Biochemist: The target is a heavy-metal-associated domain-containing protein from Promicromonospora.

Target sequence: MRTTELYVNTGTCEHCRRALFTELSAVPGVWRVRIDATSGLVTFRTLSPVDRTRVETAVTDAGFEVRAWR

Starting nanobody, numbered sequentially: QVQLVESGGGSVQAGGSLRLSCAASGQTSRILTAGWFRQAPGKEREGVAALNIYKGTIYYADSVKGRFTVSLDNAKNTVYLQMNSLKPEDTALYYCAAEVPRDGSGYEYEADEYWGQGTQVTVSA

This is the structural model for those sequences.
Amino acid sequence: MRTTELYVNTGTCEHCRRALFTELSAVPGVWRVRIDATSGLVTFRTLSPVDRTRVETAVTDAGFEVRAWR
Amino acid sequence: QVQLVESGGGSVQAGGSLRLSCAASGQTSRILTAGWFRQAPGKEREGVAALNIYKGTIYYADSVKGRFTVSLDNAKNTVYLQMNSLKPEDTALYYCAAEVPRDGSGYEYEADEYWGQGTQVTVSA
Repeated sequence: MRTTELYVNTGTCEHCRRALFTELSAVPGVWRVRIDATSGLVTFRTLSPVDRTRVETAVTDAGFEVRAWR
Repeated sequence: QVQLVESGGGSVQAGGSLRLSCAASGQTSRILTAGWFRQAPGKEREGVAALNIYKGTIYYADSVKGRFTVSLDNAKNTVYLQMNSLKPEDTALYYCAAEVPRDGSGYEYEADEYWGQGTQVTVSA
């Protein structure tokens, strides 16, 4: 398993962050999602190489924007 | 709290089939994802299959696609792994795992992770 990190926009509501957590957790192969509201850091593990487009779609569907991948 | 108990492991010849079961107990209504992992001697644990309860999305490792099927029986709180066309390289200790969202404070969101003790699958040539 591989740890993947990205940053999203900050200053969002708690409900919005809960939606982001749920949407990311539904991406096939994504496991152990964590969100830090203060930094906008999102961390998750991938069971296999994940399509970044699927992750970005999940982020956008939750009303967020990917600021950077690490 | 969630407890997971695997069963259904055993020995089989290549080409055979086995069905693993993962019985969940405790606060099972809060499970967000459930999955199967395996670890062969001297190798890292790898994800085999996973099911998201919220959206019904399913992950399969490329090495098992078309041969393994993950499914859920809500009435029994049990997740299954049907393993068909088994190969010697499928030999491993198979673990069930589940994620339960932790109630967040508004600053951090994460899930608690629960694991079974594993069930051995051995596939002979």

Structural biologist: Every structure and binding effect we discuss is a computational prediction, not a measurement.

Biochemist: Would you expect L32W, in CDR1, to help this binder engage the target?

Structural biologist: No, it is predicted to hinder engagement. The leucine rests against F21 and S25 on a target helix, whereas tryptophan leaves both for the target's T22. Binder Y107 gains packing on target A37, but the large ring probably fits this spot less well. The starting design remains the running best.

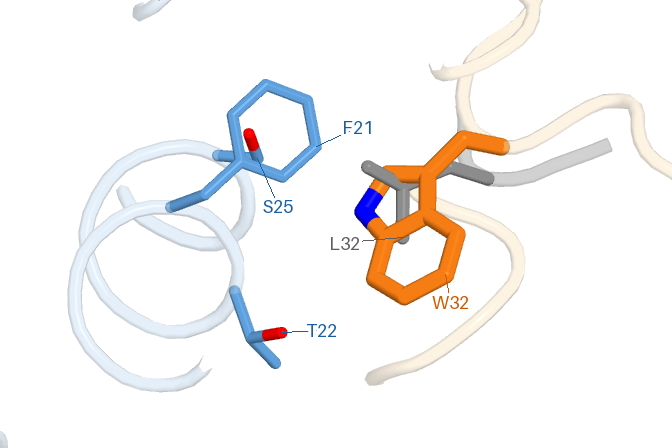
L32W, with the old side chain in gray, the new one in orange and target F21, T22 and S25 in blue. In every panel, a dashed line is a polar contact in that particular model; the discussion ignores those that don't recur across predictions.

Biochemist: Which better describes the CDR3 variant A98R/Y109F/A111G/D112F: a stronger binder than the running best, or a weaker one?

Structural biologist: A far weaker one in the prediction, with no reliable placement on the target. Binder Y109 normally lies against target R17, R18 and F21 and hydrogen-bonds to E14 and the I35 backbone. The two alanines only graze the target, and binder D112 has no steady contact. I can't assign the loss to any one replacement.

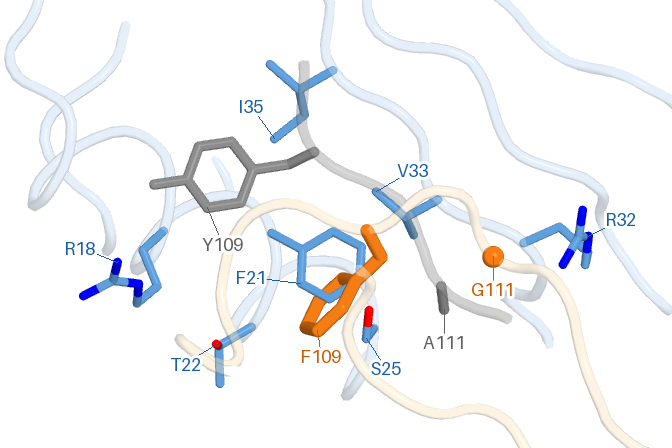
Y109F and A111G laid onto the earlier design's pose, near target R18, F21, V33 and I35.

Biochemist: What is the impact of T33V/Y59Q/A111Y/D112Y on binding strength?

Structural biologist: Predicted binding strength falls sharply, and no convincing complex forms. In the running best, T33 in CDR1 meets target W31, while Y59 in CDR2 covers the target's loop residues P28, G29, L47 and S48. Glutamine may be a poor substitute for that broad ring, but two bulky additions to CDR3 could also be responsible.

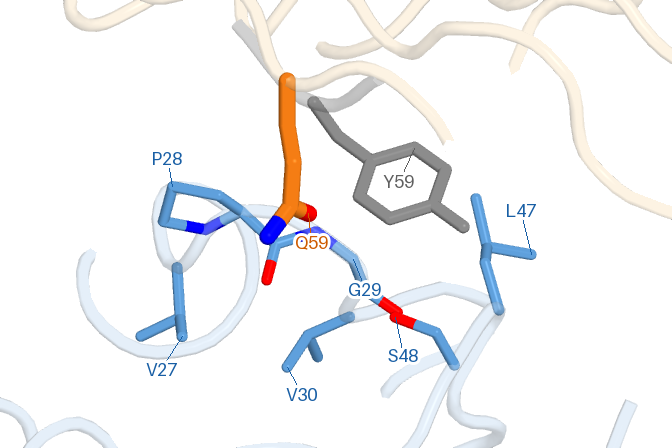
Y59Q laid onto the earlier design's pose, near target P28, G29, L47 and S48.

Biochemist: Is this binder improved by L32S/Y54R/G106P/Y109W?

Structural biologist: It appears not; modelled binding worsens greatly, leaving no trustworthy pose. All four original residues touch one target helix: binder L32 at F21 and S25, Y54 at T22, G106 at R17, and Y109 at E14, R17, R18 and F21. Proline could distort the backbone that glycine uses for its hydrogen bond, though this round doesn't isolate that effect.

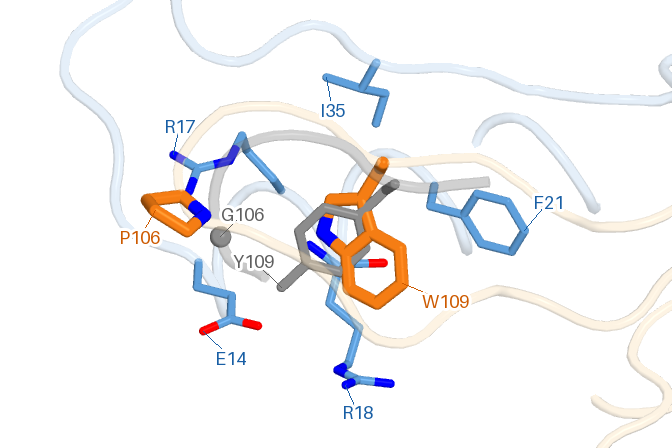
Y109W and G106P beside target E14, R17, R18, F21 and I35.

Biochemist: Would you expect Y59L alone to help engagement?

Structural biologist: No, it is expected to hinder engagement severely. Tyrosine spans target P28, G29, L47 and S48, and with leucine the binder has no dependable pose. Aromatic rings often stack well against proline and the exposed backbone at glycine, so I infer that this patch needs more than simple hydrophobicity.

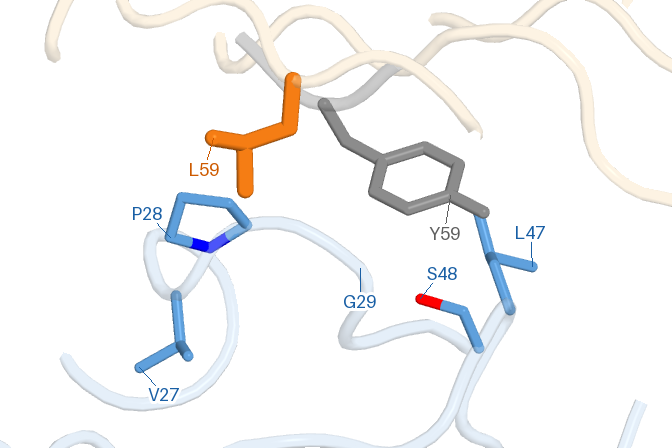
Y59L laid onto the earlier design's pose, beside target P28, G29, L47 and S48.

Biochemist: Does Y107V, in CDR3, make a stronger binder than the running best, or a weaker one?

Structural biologist: A stronger binder, by prediction, and it becomes the running best. Either residue makes a backbone-to-backbone hydrogen bond with target A37, which needs no ring. Binder Y109 gains a hydrogen bond to target R17 and packing on I35, while losing its bond to the E14 backbone; binder E99 stops packing against target R32. Valine favors extended backbones and may help seat this stretch of the loop.

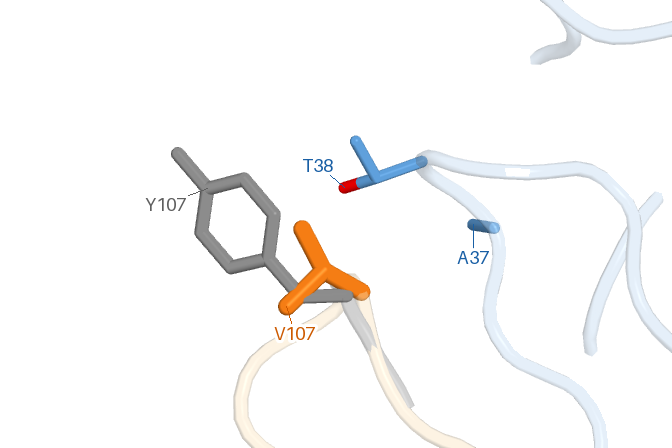
Y107V beside target A37 and T38.

Biochemist: How does Y59R/A97R/E99D/E110P affect binding strength?

Structural biologist: Computed binding strength drops steeply, and the binder shifts on the target. Binder R59 forms salt bridges with target E23 and D61 but abandons G29, L47 and S48. In CDR3, R97 adds hydrogen bonds to the target backbone, D99 trades target W31 for F21, and P110 loses the salt bridge to target R34. Binder T33 also leaves target W31. The new polar contacts apparently can't repay the disrupted packing.

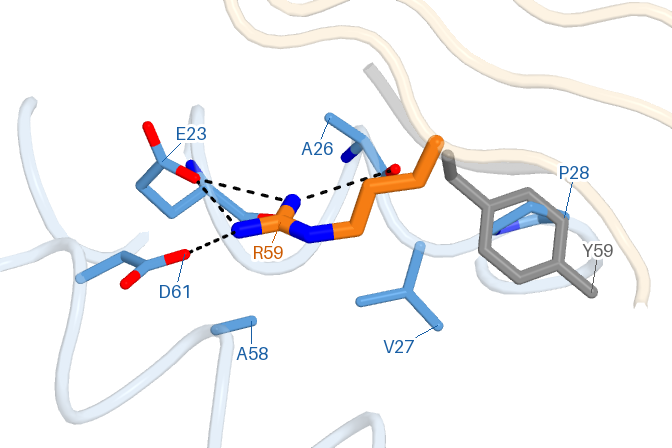
Y59R with the old binder laid onto the new pose, near target E23, A26, P28 and D61.

Biochemist: Is the binder improved by L32M/E110Y?

Structural biologist: It appears so in the prediction, and both replacements carry forward. Flexible methionine keeps the contacts with target F21 and S25 that tryptophan loses. Binder Y110 gives up the salt bridge to target R34 but still lies against it, as aromatic rings often do with arginine. Binder Y54 loosens from target T22. Either replacement could supply the gain, and the contacts don't say which.

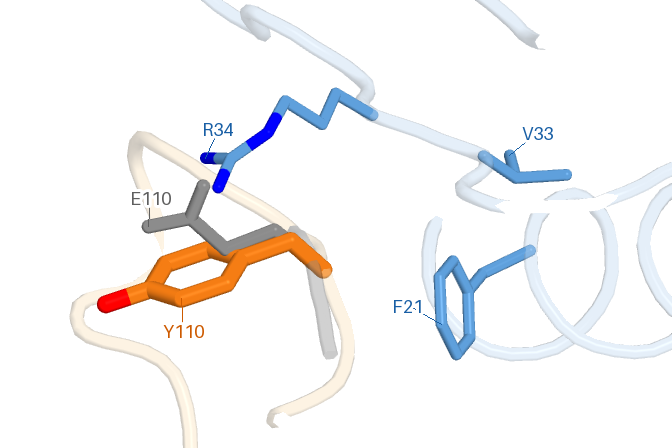
E110Y beside target F21, V33 and R34.

Biochemist: Would you expect E99D/Y109H, both in CDR3, to help engagement?

Structural biologist: No, the pair is predicted to hinder it badly. Histidine stays against target R17, R18 and F21 and keeps the backbone bond to I35, but loses the R17 hydrogen bond and I35 packing. Aspartate actually adds a hydrogen bond to target W31 and packing on R32. The contacts hardly explain so large a loss; perhaps the smaller, more polar ring or the repositioned charge is costly to bury.

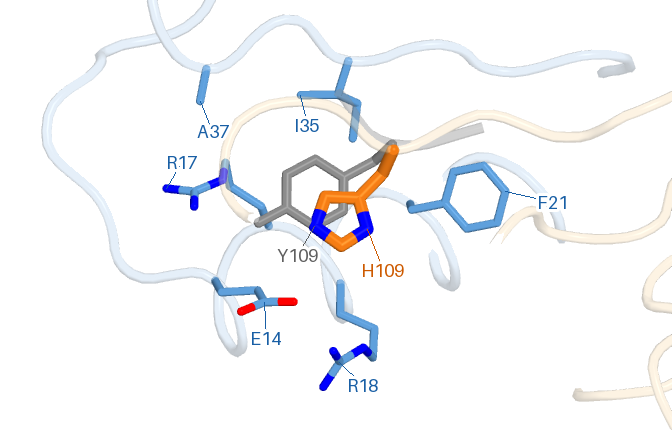
Y109H beside target R17, R18, F21 and I35.

Biochemist: Is the Y54W variant stronger or weaker than the running best?

Structural biologist: Neither; it is predicted to bind about equally well. Both rings at this CDR2 position merely brush target T22, so the extra surface seems to go unused. The running best keeps its tyrosine.

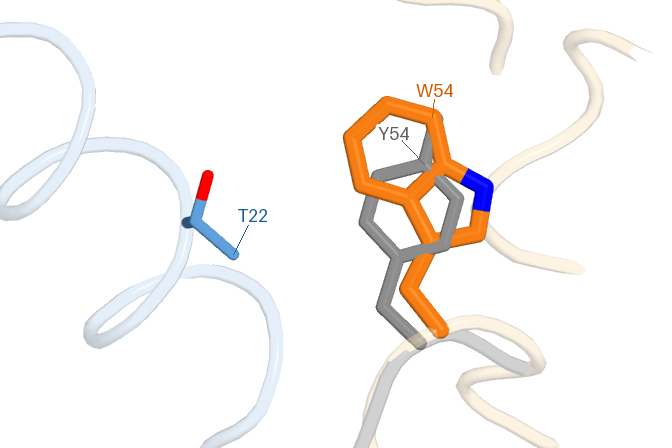
Y54W beside target T22.

Biochemist: What does Y59R/Y109W do to binding strength?

Structural biologist: Predicted strength decreases greatly, with no credible bound arrangement. The binder loses both the tyrosine covering the target's P28 patch and the one lying along target R17, R18 and F21. Given the Y59L result, losing the first might suffice, so tryptophan's own effect remains unclear.

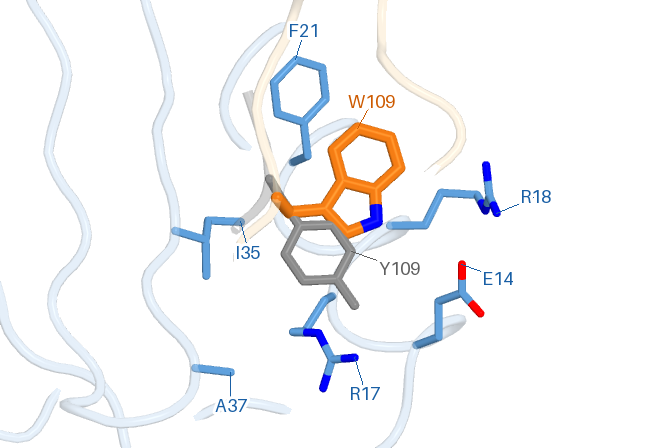
Y109W beside target R17, R18, F21 and I35.

Biochemist: Does N52G, in CDR2, improve the binder?

Structural biologist: It appears not; computed binding is much worse. Asparagine hydrogen-bonds to the backbone of target S25 and sits against A26. Glycine holds no lasting contact, and over in CDR3, P101 loses its packing on target F21. This small polar side chain probably anchors the binder at the helix end, and glycine may also loosen the loop.

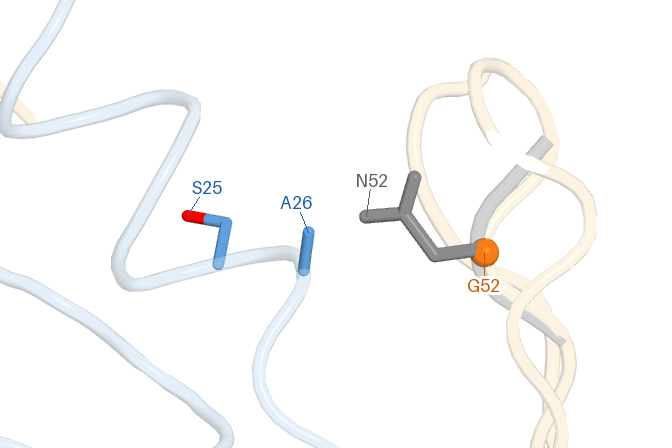
N52G beside target S25 and A26.

Biochemist: Would you expect G35N/K55R to help the binder engage?

Structural biologist: No, it should hinder engagement, according to the prediction. Arginine in CDR2 preserves lysine's salt bridge to target E23 and its contact with A26. Binder position 35, in CDR1, only skims target W31 either way, yet binder T33, A97 and E99 all lose their packing on that ring, while binder W115 gains some. I suspect asparagine crowds the site, although the replacements aren't separated.

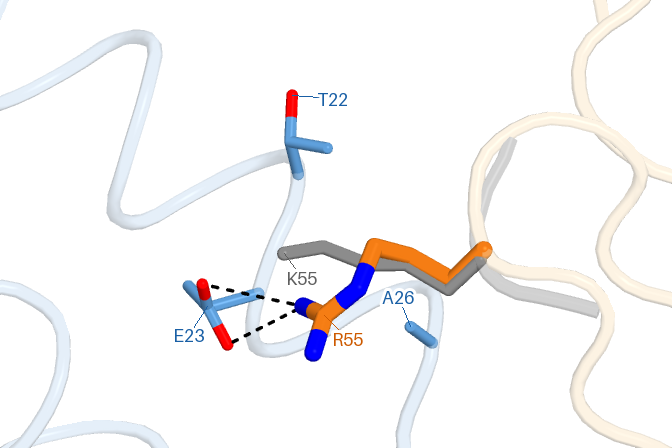
K55R beside target T22, E23 and A26.

Biochemist: Which describes A34V/Y54W/E99L/A111S: stronger than the running best, or weaker?

Structural biologist: Stronger, as modelled, and all four join the running best. Binder L99 gives up glutamate's hydrogen bond to the target R32 backbone but nestles against both W31 and R32, plausibly a better match for an indole and arginine's aliphatic stem. Binder W54 now rests on target T22, V34 in CDR1 lightly touches target W31, and S111, like alanine, grazes target F21 and V33. Y54W alone is neutral, so the gain seems to need something among the others.

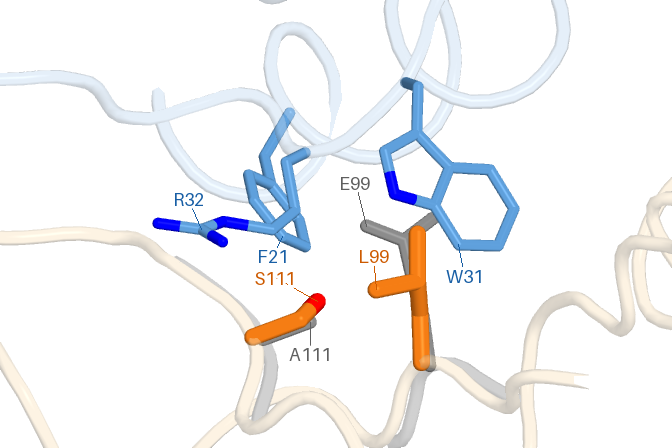
E99L and A111S beside target F21, W31 and R32.

Biochemist: What is the impact of V107L/Y109I on binding strength?

Structural biologist: Predicted strength is essentially unaffected, so the running best stands. The backbone hydrogen bonds to target A37 and I35 both survive. Isoleucine loses tyrosine's hydrogen bond to target R17 and its packing on I35, but still covers R17, R18 and F21. That suggests the lost contacts are dispensable here.

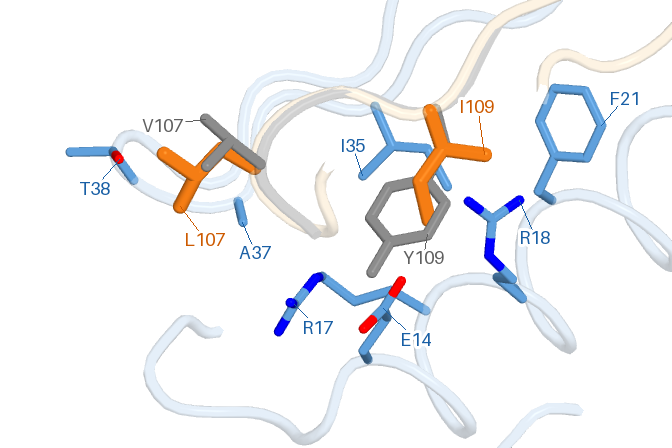
Y109I and V107L beside target R17, R18, F21, I35 and A37.

Biochemist: Is the binder improved by Y109M?

Structural biologist: It appears not; computed binding hardly changes, and tyrosine stays. Methionine retains target R18, F21 and the backbone bond to I35, while giving up R17 and the I35 packing. This single replacement implies that the position doesn't require an aromatic ring.

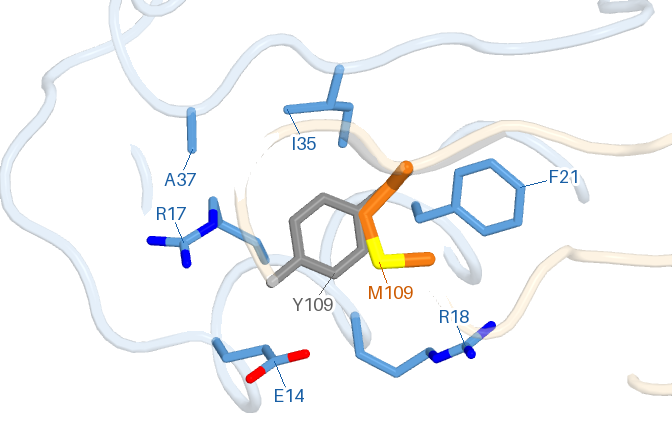
Y109M beside target R17, R18, F21 and I35.

Biochemist: Would you expect S105A/Y109L to help engagement?

Structural biologist: No, predicted engagement seems unaffected, and neither is kept. Binder S105, in CDR3, only brushes target E14 and R18, so alanine has little to lose by letting go. Leucine makes the same contacts as isoleucine, and binder T57 gains packing on target A26. Again, a hydrophobic side chain with the backbone bond intact appears sufficient.

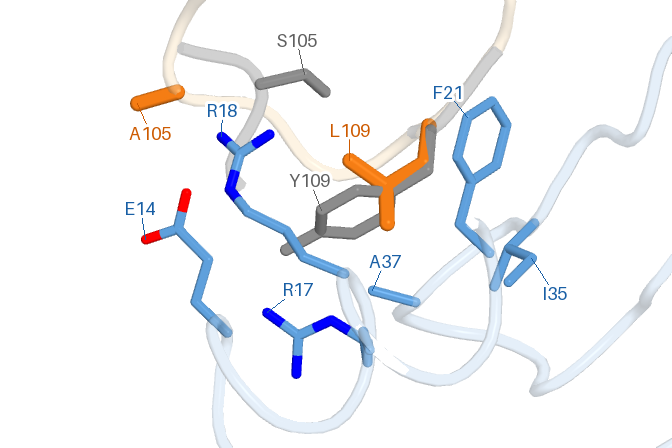
Y109L and S105A beside target E14, R17, R18, F21 and I35.

Biochemist: Does S111Q give a stronger binder than the running best, or a weaker one?

Structural biologist: Neither; its modelled binding is about equivalent, so serine stays. Glutamine reaches further from CDR3, lying against target F21 and R32 and hydrogen-bonding to the R32 and V33 backbone. Binder D103 gains a salt bridge to target R18 but approaches the like-charged E14. Binder E108 moves away from target D36, and Y109 loses its bond to target R17. These changes may cancel; added contacts don't guarantee a gain.

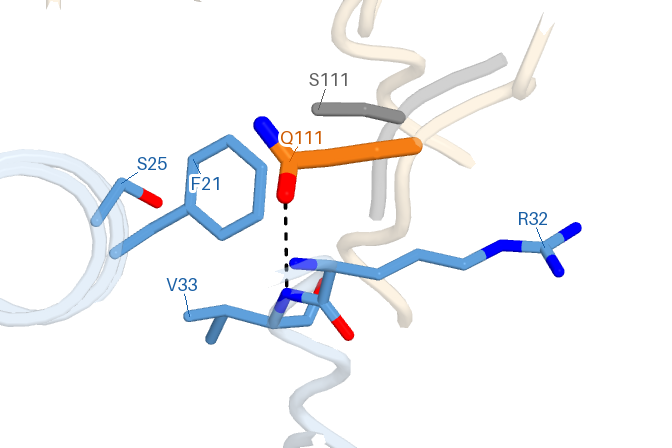
S111Q beside target F21, S25, R32 and V33.

Biochemist: Which design comes out best overall?

Structural biologist: The one carrying L32M/A34V/Y54W/E99L/Y107V/E110Y/A111S. It is predicted to bind far better than the start, with a confidently modelled interface.

Its sequence is: QVQLVESGGGSVQAGGSLRLSCAASGQTSRIMTVGWFRQAPGKEREGVAALNIWKGTIYYADSVKGRFTVSLDNAKNTVYLQMNSLKPEDTALYYCAALVPRDGSGVEYYSDEYWGQGTQVTVSA

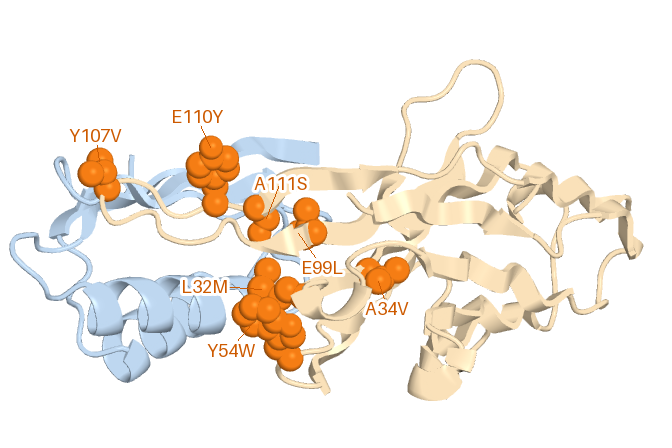
The whole final complex, with the target in pale blue, the binder in pale orange and side chains that differ from the start as orange spheres.

Biochemist: What does this target want from a binder?

Structural biologist: The predictions favor keeping two CDR2 residues above all: Y59, a flat ring over target P28, G29, L47 and S48, and N52, a hydrogen-bond donor to the target S25 backbone. Nearby, binder K55 pairs its positive charge with target E23.

They also favor close, largely nonpolar packing around target W31, supplied by binder T33, F37, A97 and L99, with binder E113 bonding to target W31 and R32. Against target F21 and S25, binder position 32 suits methionine or leucine, and tyrosine at binder position 110 can replace a salt bridge to target R34.

Along CDR3, positions 107 and 109 bond through their backbones to target A37 and I35. Valine is preferred to tyrosine at 107, while 109 accepts tyrosine, isoleucine, leucine or methionine against the target helix.

The predictions argue against tryptophan at binder position 32, glycine at 52 and losing the ring at 59. Asparagine at 35, aspartate at 99 and histidine or tryptophan at 109 also deserve caution, though the evidence against them comes only from combined replacements.